# Reshaping a minibinder against a death-on-curing toxin

A phenylalanine at the very end of the target chain offered a binder an aromatic ring to pack around, beside a hydrophobic patch bordered by arginines. The target was a bacterial death-on-curing family toxin from a type II toxin-antitoxin system, and the binder was a helical protein of 78 residues.

Target sequence: MAEPVWLREELILYVHRRQILQHGGSLGIRDPGLLEASLARPRQVYAYEPNADMARLAAAYAWAIVRNHPFVDGNKRVALVACRVFLRLNGYDLSASAEDKYRMFMGIASGGVSEDQFTDWIREHLVPASSF

Starting binder: MKTEKQIEIIKKIFRALVLGKDYNEIDFNDPAAPILIEMFFAVLDDPELSEEGRKKLAKKLGLTLEQVNVVMDVAKEQ

Structure prediction before any mutation:
């Protein structure tokens, strides 16, 4: 597949601030090295997994952010938004209810949903983005 | 208050965000960047952003409703 548009750290930092201001919690980066690693993970997947598709790359963003916990607060919310923004910048979106999205992201955090299961779920709900 | 020149810059960068083209060229240190990111997320959260929603966004961002509409219509001009 063609190389996707990658998420820039500056955008993700804005997302974090926005999520905290809207939904509460403490602003801040808990671990800058883990933030960098989290945002680099999908590029590594693209480079080393020849069959990686858009769902796999979107899952890599969300999984890494939830599991690495780079922010003080809001990691699940940032992960969901990062996943959606990555897909949207690359012409896709997720067709799933808010309840299903919540359940999946809570499952990632608890360890009840594997990265492969999350990837499959994204693949099953992936749709072309509508025009704005 | 935004000038006509500032609105054209906002339109250009919003197009880059919406279409994904030239995304890597965006200067997130530009004073217009917060306005553009909020507009992008408003549309991401509600792709059929109503007139009422656009009015609220305009007030939040310090823009007129007409300025919001001009920028939002860029996504339809593909």
């Amino acid at each position: 597949m063609a190389e996707p548009v990658w998420l820039r750290e500056e955008l993700i930092l804005y997302v974090h601030r926005r999520q905290i201001l809207q939904h509460g919690g403490s602003l801040g980066i808990r671990d800058p090295g883990l933030l960098e690693a989290s945002l680099a993970r999908p590029r590594q997947v693209y480079a080393y997994e020849p069959n990686a598709d858009m769902a796999r790359l979107a899952a890599a963003y969300a999984w890494a952010i939830v599991r690495n916990h780079p922010f003080v607060d809001g990691n699940k919310r940032v992960a969901l938004v990062a996943c959606r923004v990555f897909l949207r910048l690359n012409g896709y979106d997720l067709s799933a209810s808010a309840e299903d999205k919540y359940r999946m992201f809570m499952g990632i955090a608890s360890g009840g949903v594997s990265e492969d299961q999350f990837t499959d779920w994204i693949r099953e709900h992936l749709v072309p983005a509508s025009s704005f | 208050m935004k000038t006509e020149k500032q609105i054209e810059i906002i339109k250009k960068i919003f197009r880059a965000l919406v279409l994904g083209k030239d995304y890597n060229e965006i200067d997130f240190n530009d004073p217009a960047a917060p306005i553009l990111i909020e507009m992008f997320f408003a549309v991401l959260d509600d792709p059929e952003l109503s007139e009422e929603g656009r009015k609220k966004l305009a007030k939040k961002l310090g823009l007129t409703l007409e300025q919001v509409n001009v920028v939002m219509d860029v996504a339809k001009e593909q």

Every structure and binding outcome described here was predicted by computation, not measured.

At the start, the binder's second helix laid I37, F40, F41 and L44 across a target surface that included L11, Y14, V15, V85 and R88, while its E38 and D45 formed salt bridges to arginines. A binder loop bearing Y23, I26 and F28 met target R8. Each mutant carried several replacements in the binder and was compared with the reference, meaning the best design up to that point.

## 1. Positions 25, 41 and 78

With E to P at position 25, F to Y at position 41 and Q to V at position 78, computed binding went down sharply. Binder F41 had rested against target V15, R18, V81 and V85, whereas the other two residues had little or no contact. A hydroxyl among those valines may have been costly, but the mutant had no reliable bound model to confirm this.

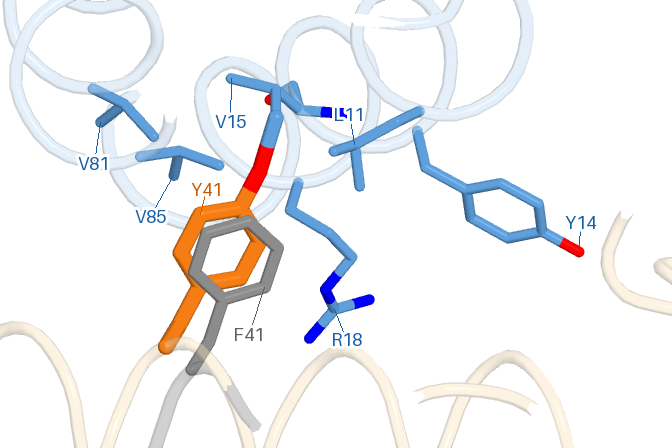
F to Y at position 41, with the old side chain gray, the new one orange, and target residues including V15, R18, V81 and V85 blue. In every panel, a dashed line is a polar contact in that particular model; some don't hold up in repeat predictions, and the text doesn't count them.

## 2. Positions 11 and 44

Combining K to R at position 11 with L to M at position 44 left computed binding about level, and the reference was retained. Position 11 stayed off the interface. Methionine kept leucine's packing against target R84 and R88 and added V85, but the backbone hydrogen bond to R84 disappeared, as did binder D45's salt bridge to target R18. Gains and losses perhaps cancelled.

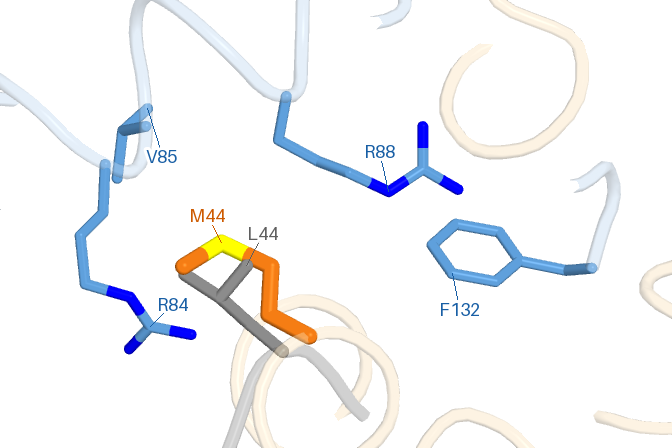
L to M at position 44, beside target R84, V85, R88 and F132.

## 3. Positions 47 and 76

The mutant with P to W at position 47 and K to W at position 76 scored below the reference. Both original residues had only grazed target F132, and the mutant could not be placed with confidence. Such faint contacts did not explain the decline.

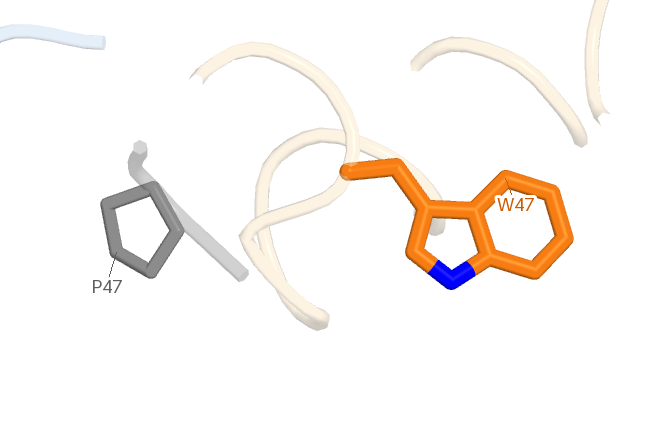
P to W at position 47, overlaid on the reference pose, with no target residue close enough to draw.

## 4. Positions 34 and 44

After P to L at position 34 and L to Y at position 44, the modelled interface deteriorated severely. Binder P34 had merely brushed target Y14, while L44 had lain against R84 and R88. This made position 44 the likelier cause, although no dependable complex emerged and neither replacement was tested alone.

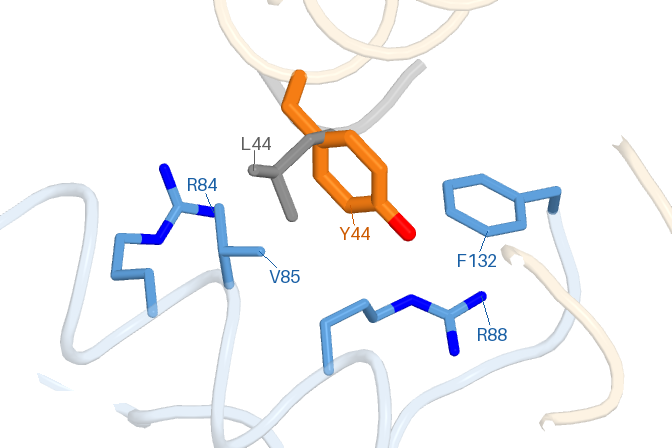
L to Y at position 44, overlaid on the reference pose near target R84, V85 and R88.

## 5. Positions 28 and 44

Pairing F to Q at position 28 with L to F at position 44 sent computed binding far down. Binder F28 had covered target R8, E10 and L11, and L44 had met R84 and R88. Two separate parts of the interface were thus altered together, and the binder's placement became uncertain.

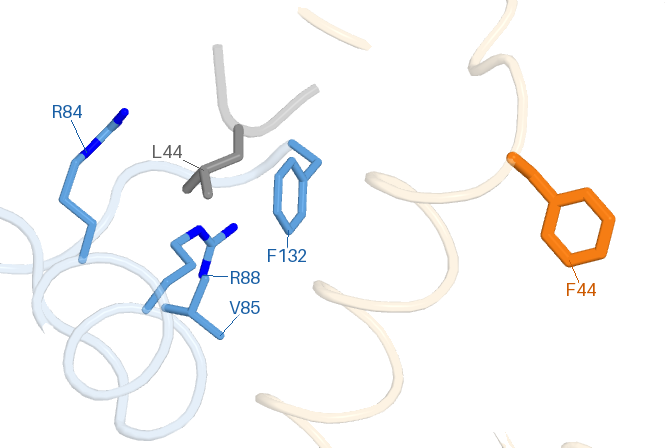
L to F at position 44, superposed on the reference pose beside target R84, V85 and R88.

## 6. Positions 44, 75 and 78

A mutant carrying L to F at position 44, A to V at position 75 and Q to D at position 78 scored about even with the reference and was not kept. Binder F44 packed against target R84, V85 and R88, V75 preserved the contact with F132, and D78 made no lasting contact. Since phenylalanine could fit at position 44, losing F28 probably accounted for the previous result.

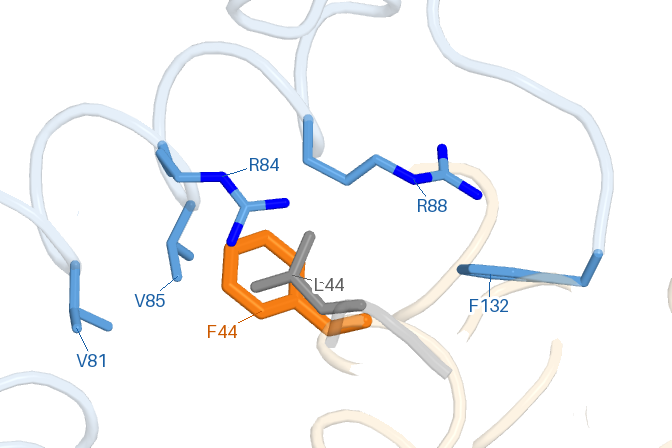
L to F at position 44, among target V81, R84, V85 and R88.

## 7. Positions 25 and 28

Computed binding went down steeply with E to D at position 25 and F to A at position 28. No trustworthy bound arrangement remained. The first replacement was conservative and peripheral, but the second removed the ring that had covered target R8, E10 and L11, again suggesting that binder F28 anchored the loop.

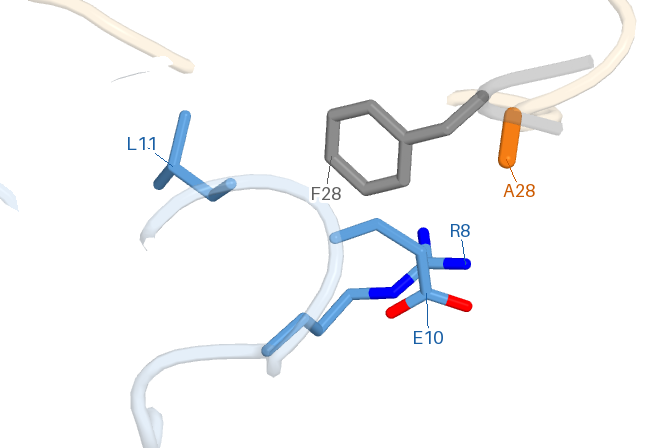
F to A at position 28, facing target R8, E10 and L11.

## 8. Positions 41 and 43

With F to L at position 41 and V to L at position 43, the modelled interface improved, and this mutant became the reference. Binder L41 touched target Y14 and R18, giving up phenylalanine's valine contacts, while binder E38 gained packing against R18. L43 still met target F132, where a longer hydrophobic side chain may have fitted the ring better. Either replacement could have supplied the gain.

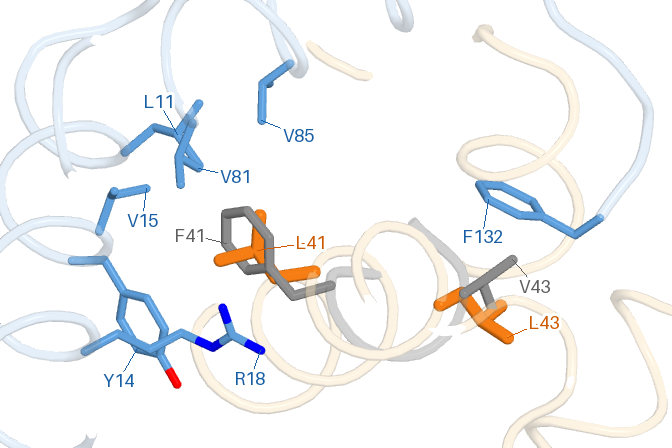
F to L at position 41 and V to L at position 43, with target residues including Y14, R18 and F132.

## 9. Positions 60 and 78

The mutant with K to N at position 60 and Q to S at position 78 scored far below the reference. Asparagine removed a positive charge near target R18, which would ordinarily relieve repulsion. Serine, however, lost the hydrogen bond and packing that binder Q78 made with target S131 in the new reference. That loss may have contributed, though it hardly explained so large a fall.

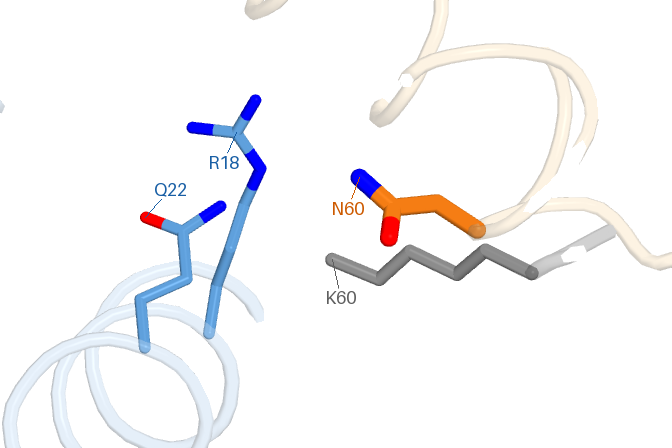
K to N at position 60, near target R18 and Q22.

## 10. Positions 26 and 44

Introducing I to Q at position 26 and L to Q at position 44 made the modelled interface deteriorate greatly. Binder I26 had bonded to target R8 through its backbone, which glutamine could also do in principle. Glutamine was perhaps a poorer substitute for L44 along the nonpolar stems of target R84 and R88, but the predicted complex was too uncertain to tell.

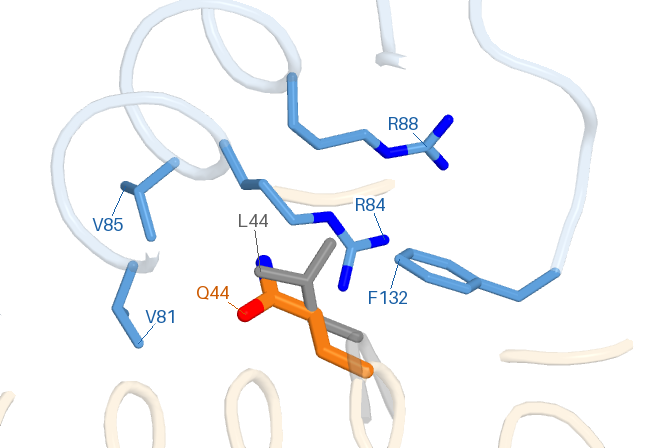
L to Q at position 44, overlaid on the reference pose near target R84, V85 and R88.

## 11. Positions 34 and 40

Computed binding went up with P to Q at position 34 and F to Y at position 40, and both were carried forward. Binder Q34 packed against target Y14, which proline had scarcely reached. Y40 kept target F132 and exchanged R88 for V85. Elsewhere, binder A75 gained a hydrogen bond between its backbone and that of F132, while E38 lost its bonds to target Y14 and R18. The new contacts apparently outweighed those losses.

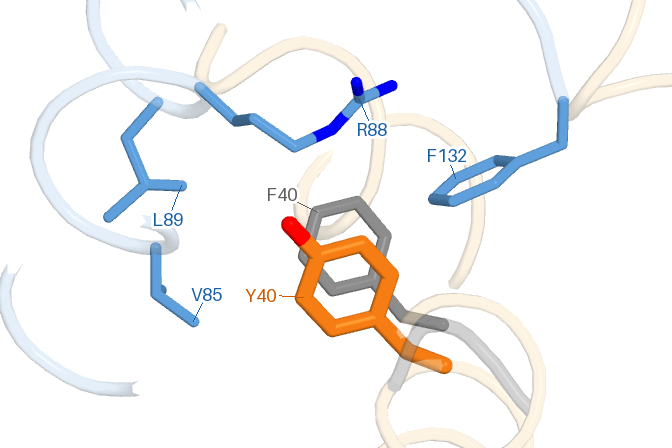
F to Y at position 40, beside target V85, R88, L89 and F132.

## 12. Positions 34 and 78

After Q to Y at position 34 and Q to Y at position 78, the design scored far below the reference. Binder Y34 still met target Y14, but Y78 lost glutamine's hydrogen bonds to target R88 and the S131 backbone. Binder A75 also let go of F132. Loosening around the target's tail was a plausible cause, even though binder E38 recovered its bonds.

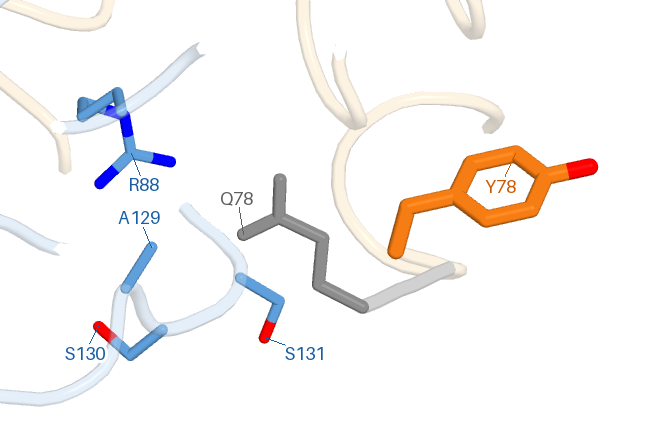
Q to Y at position 78, near target R88, S130 and S131.

## 13. Positions 19, 38 and 53

Together, L to H at position 19, E to D at position 38 and G to E at position 53 improved the modelled interface, giving a new reference. Positions 19 and 38 touched the target only lightly before and after, and position 53 stayed clear. Binder L44 gained packing against target R84, but other contacts vanished, so the interface offered no clear explanation.

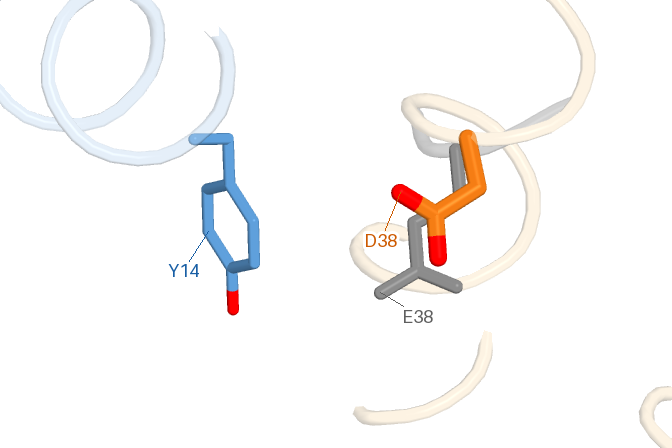
E to D at position 38, beside target Y14.

## 14. Positions 40 and 41

With Y to S at position 40 and L to R at position 41, computed binding went down heavily. The old pair had covered target V85, F132, V15 and R18. The binder now sat differently, with R41 bonded to the backbone of target I20 and L21. A small polar residue and a positive charge probably suited the arginine-bordered hydrophobic patch poorly.

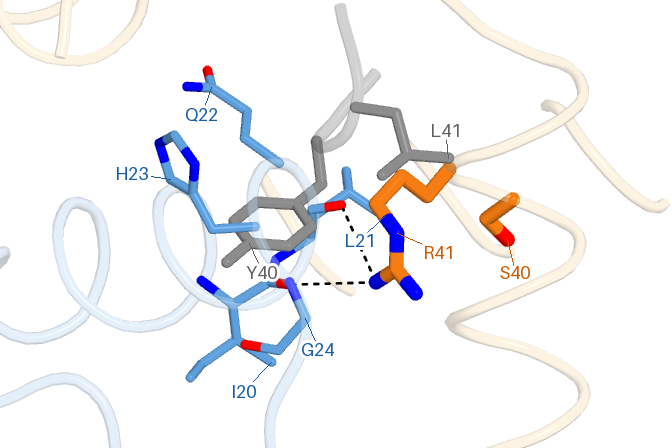
L to R at position 41 and Y to S at position 40, with the old binder laid onto the new pose near target I20, L21 and Q22.

## 15. Positions 28, 43 and 75

The modelled interface deteriorated markedly with F to W at position 28, L to I at position 43 and A to M at position 75. Tryptophan retained target R8 but lost E10 and L11, suggesting that ring shape mattered. Binder M75 still met target F132, but I43 only skimmed it and V18 lost it. Either region could have been responsible.

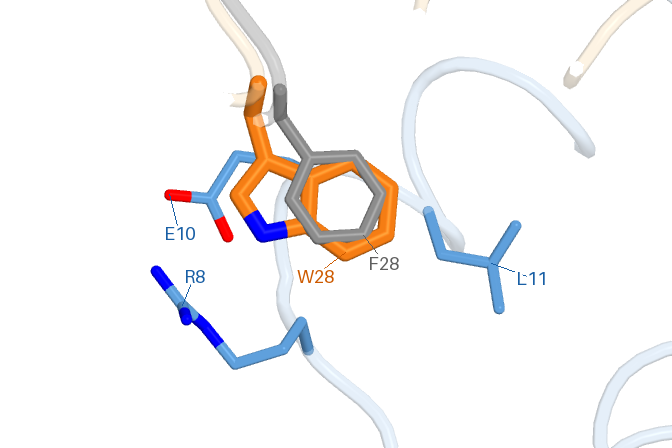
F to W at position 28, facing target R8, E10 and L11.

## 16. Positions 17 and 43

A mutant with L to M at position 17 and L to E at position 43 scored far below the reference. It had no convincing bound position. Binder L17 had only grazed target L89, whereas L43 had pressed against F132, so putting a carboxylate beside that nonpolar ring seemed the likelier problem.

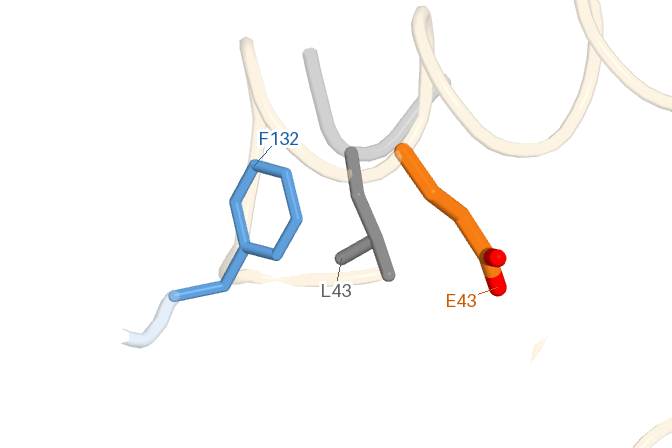
L to E at position 43, overlaid on the reference pose beside target F132.

## 17. Positions 36 and 39

Following L to G at position 36 and M to I at position 39, computed binding went up, and the mutant became the reference. Neither position held a steady target contact before or after. The effect may have been indirect: binder Y23 gained hydrogen bonds to target W6 and R8, and I26 regained its bond to R8, although some packing was lost elsewhere.

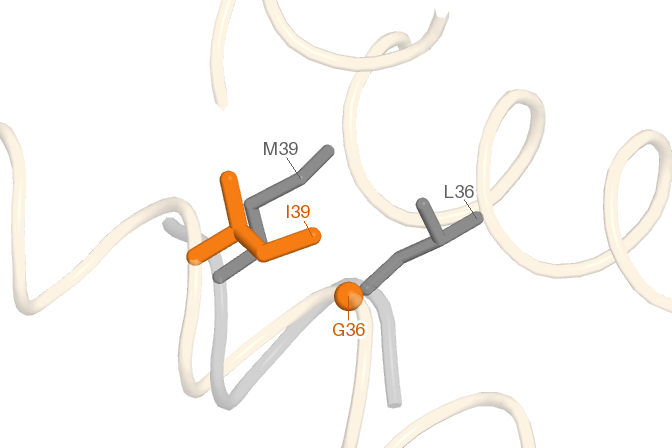
L to G at position 36 and M to I at position 39, with no target residue close enough to draw.

## 18. Positions 40, 41 and 43

Combining Y to F at position 40, L to V at position 41 and L to I at position 43 made the modelled interface deteriorate badly. Binder Y40 and L43 had met target F132, and L41 had met R18, but the mutant could not be placed reliably. Phenylalanine had served at position 40 before, so suspicion fell on valine and isoleucine, which branch near the backbone and favor helices less than leucine.

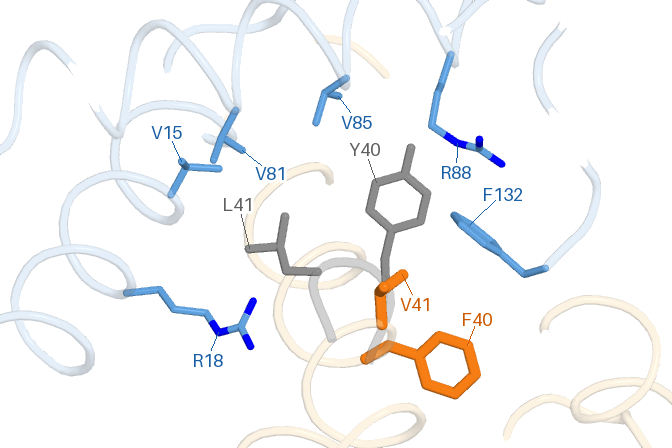
L to V at position 41 and Y to F at position 40, overlaid on the reference pose near target V15, R18 and F132.

## 19. Positions 13, 32 and 70

With I to T at position 13, A to D at position 32 and V to A at position 70, the design scored above the reference, and all three were kept. None of these residues engaged the target consistently in either form, so direct contacts did not explain the gain.

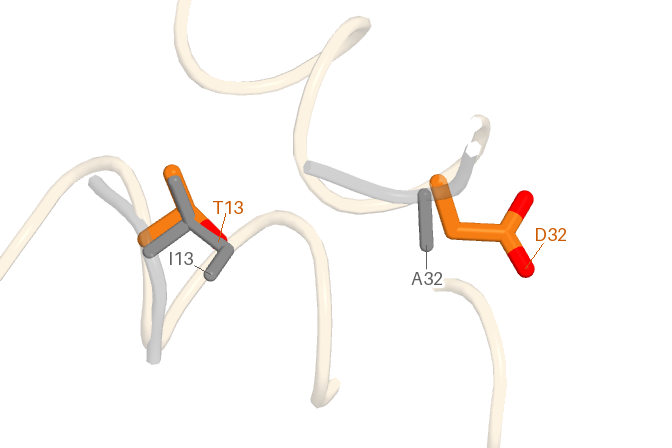
I to T at position 13 and A to D at position 32, with no target residue near enough to show.

## What the predictions favored

Mutant 19 was the best design overall, with computed binding far above that of the start. It combined the replacements from mutants 8, 11, 13, 17 and 19.

Final binder: MKTEKQIEIIKKTFRALVHGKDYNEIDFNDPDAQIGIDIYLALLDDPELSEEERKKLAKKLGLTLEQVNAVMDVAKEQ

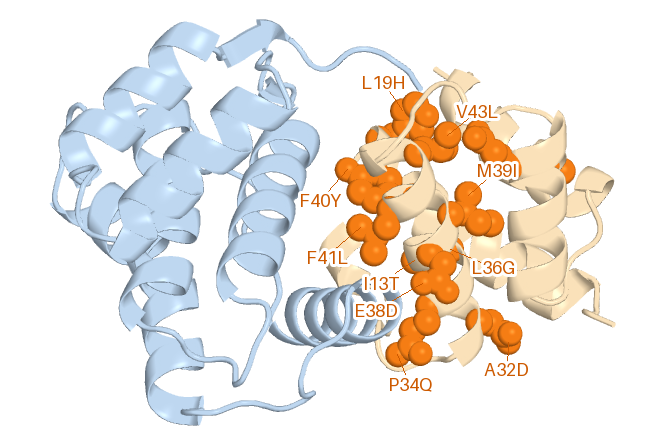
The final complex, with the target pale blue, the binder pale orange and side chains that differ from the start as orange spheres.

The predictions favored a binder that covered three neighboring regions. Around target R8, the loop used aromatic Y23 and F28, together with backbone hydrogen bonds from Y23 and I26. Across the middle, hydrophobic I37 and L41 covered target L11, Y14, V15 and R18, with Q34 against Y14 and acidic D38 paired with R18. Binder L44 lay along target R84, where methionine and phenylalanine also appeared tolerable. At the target's tail, binder V18, aromatic Y40 and L43 surrounded F132.

The predictions disfavored mutants that replaced F28, put charge at position 41 or 43, placed polar groups at position 44, or removed Q78 while it bonded to the target's tail. Because replacements always came in groups, these preferences remained inferences. The favored pattern was close-fitting nonpolar side chains at the center, with hydrogen bonds and complementary charge at the arginine rim.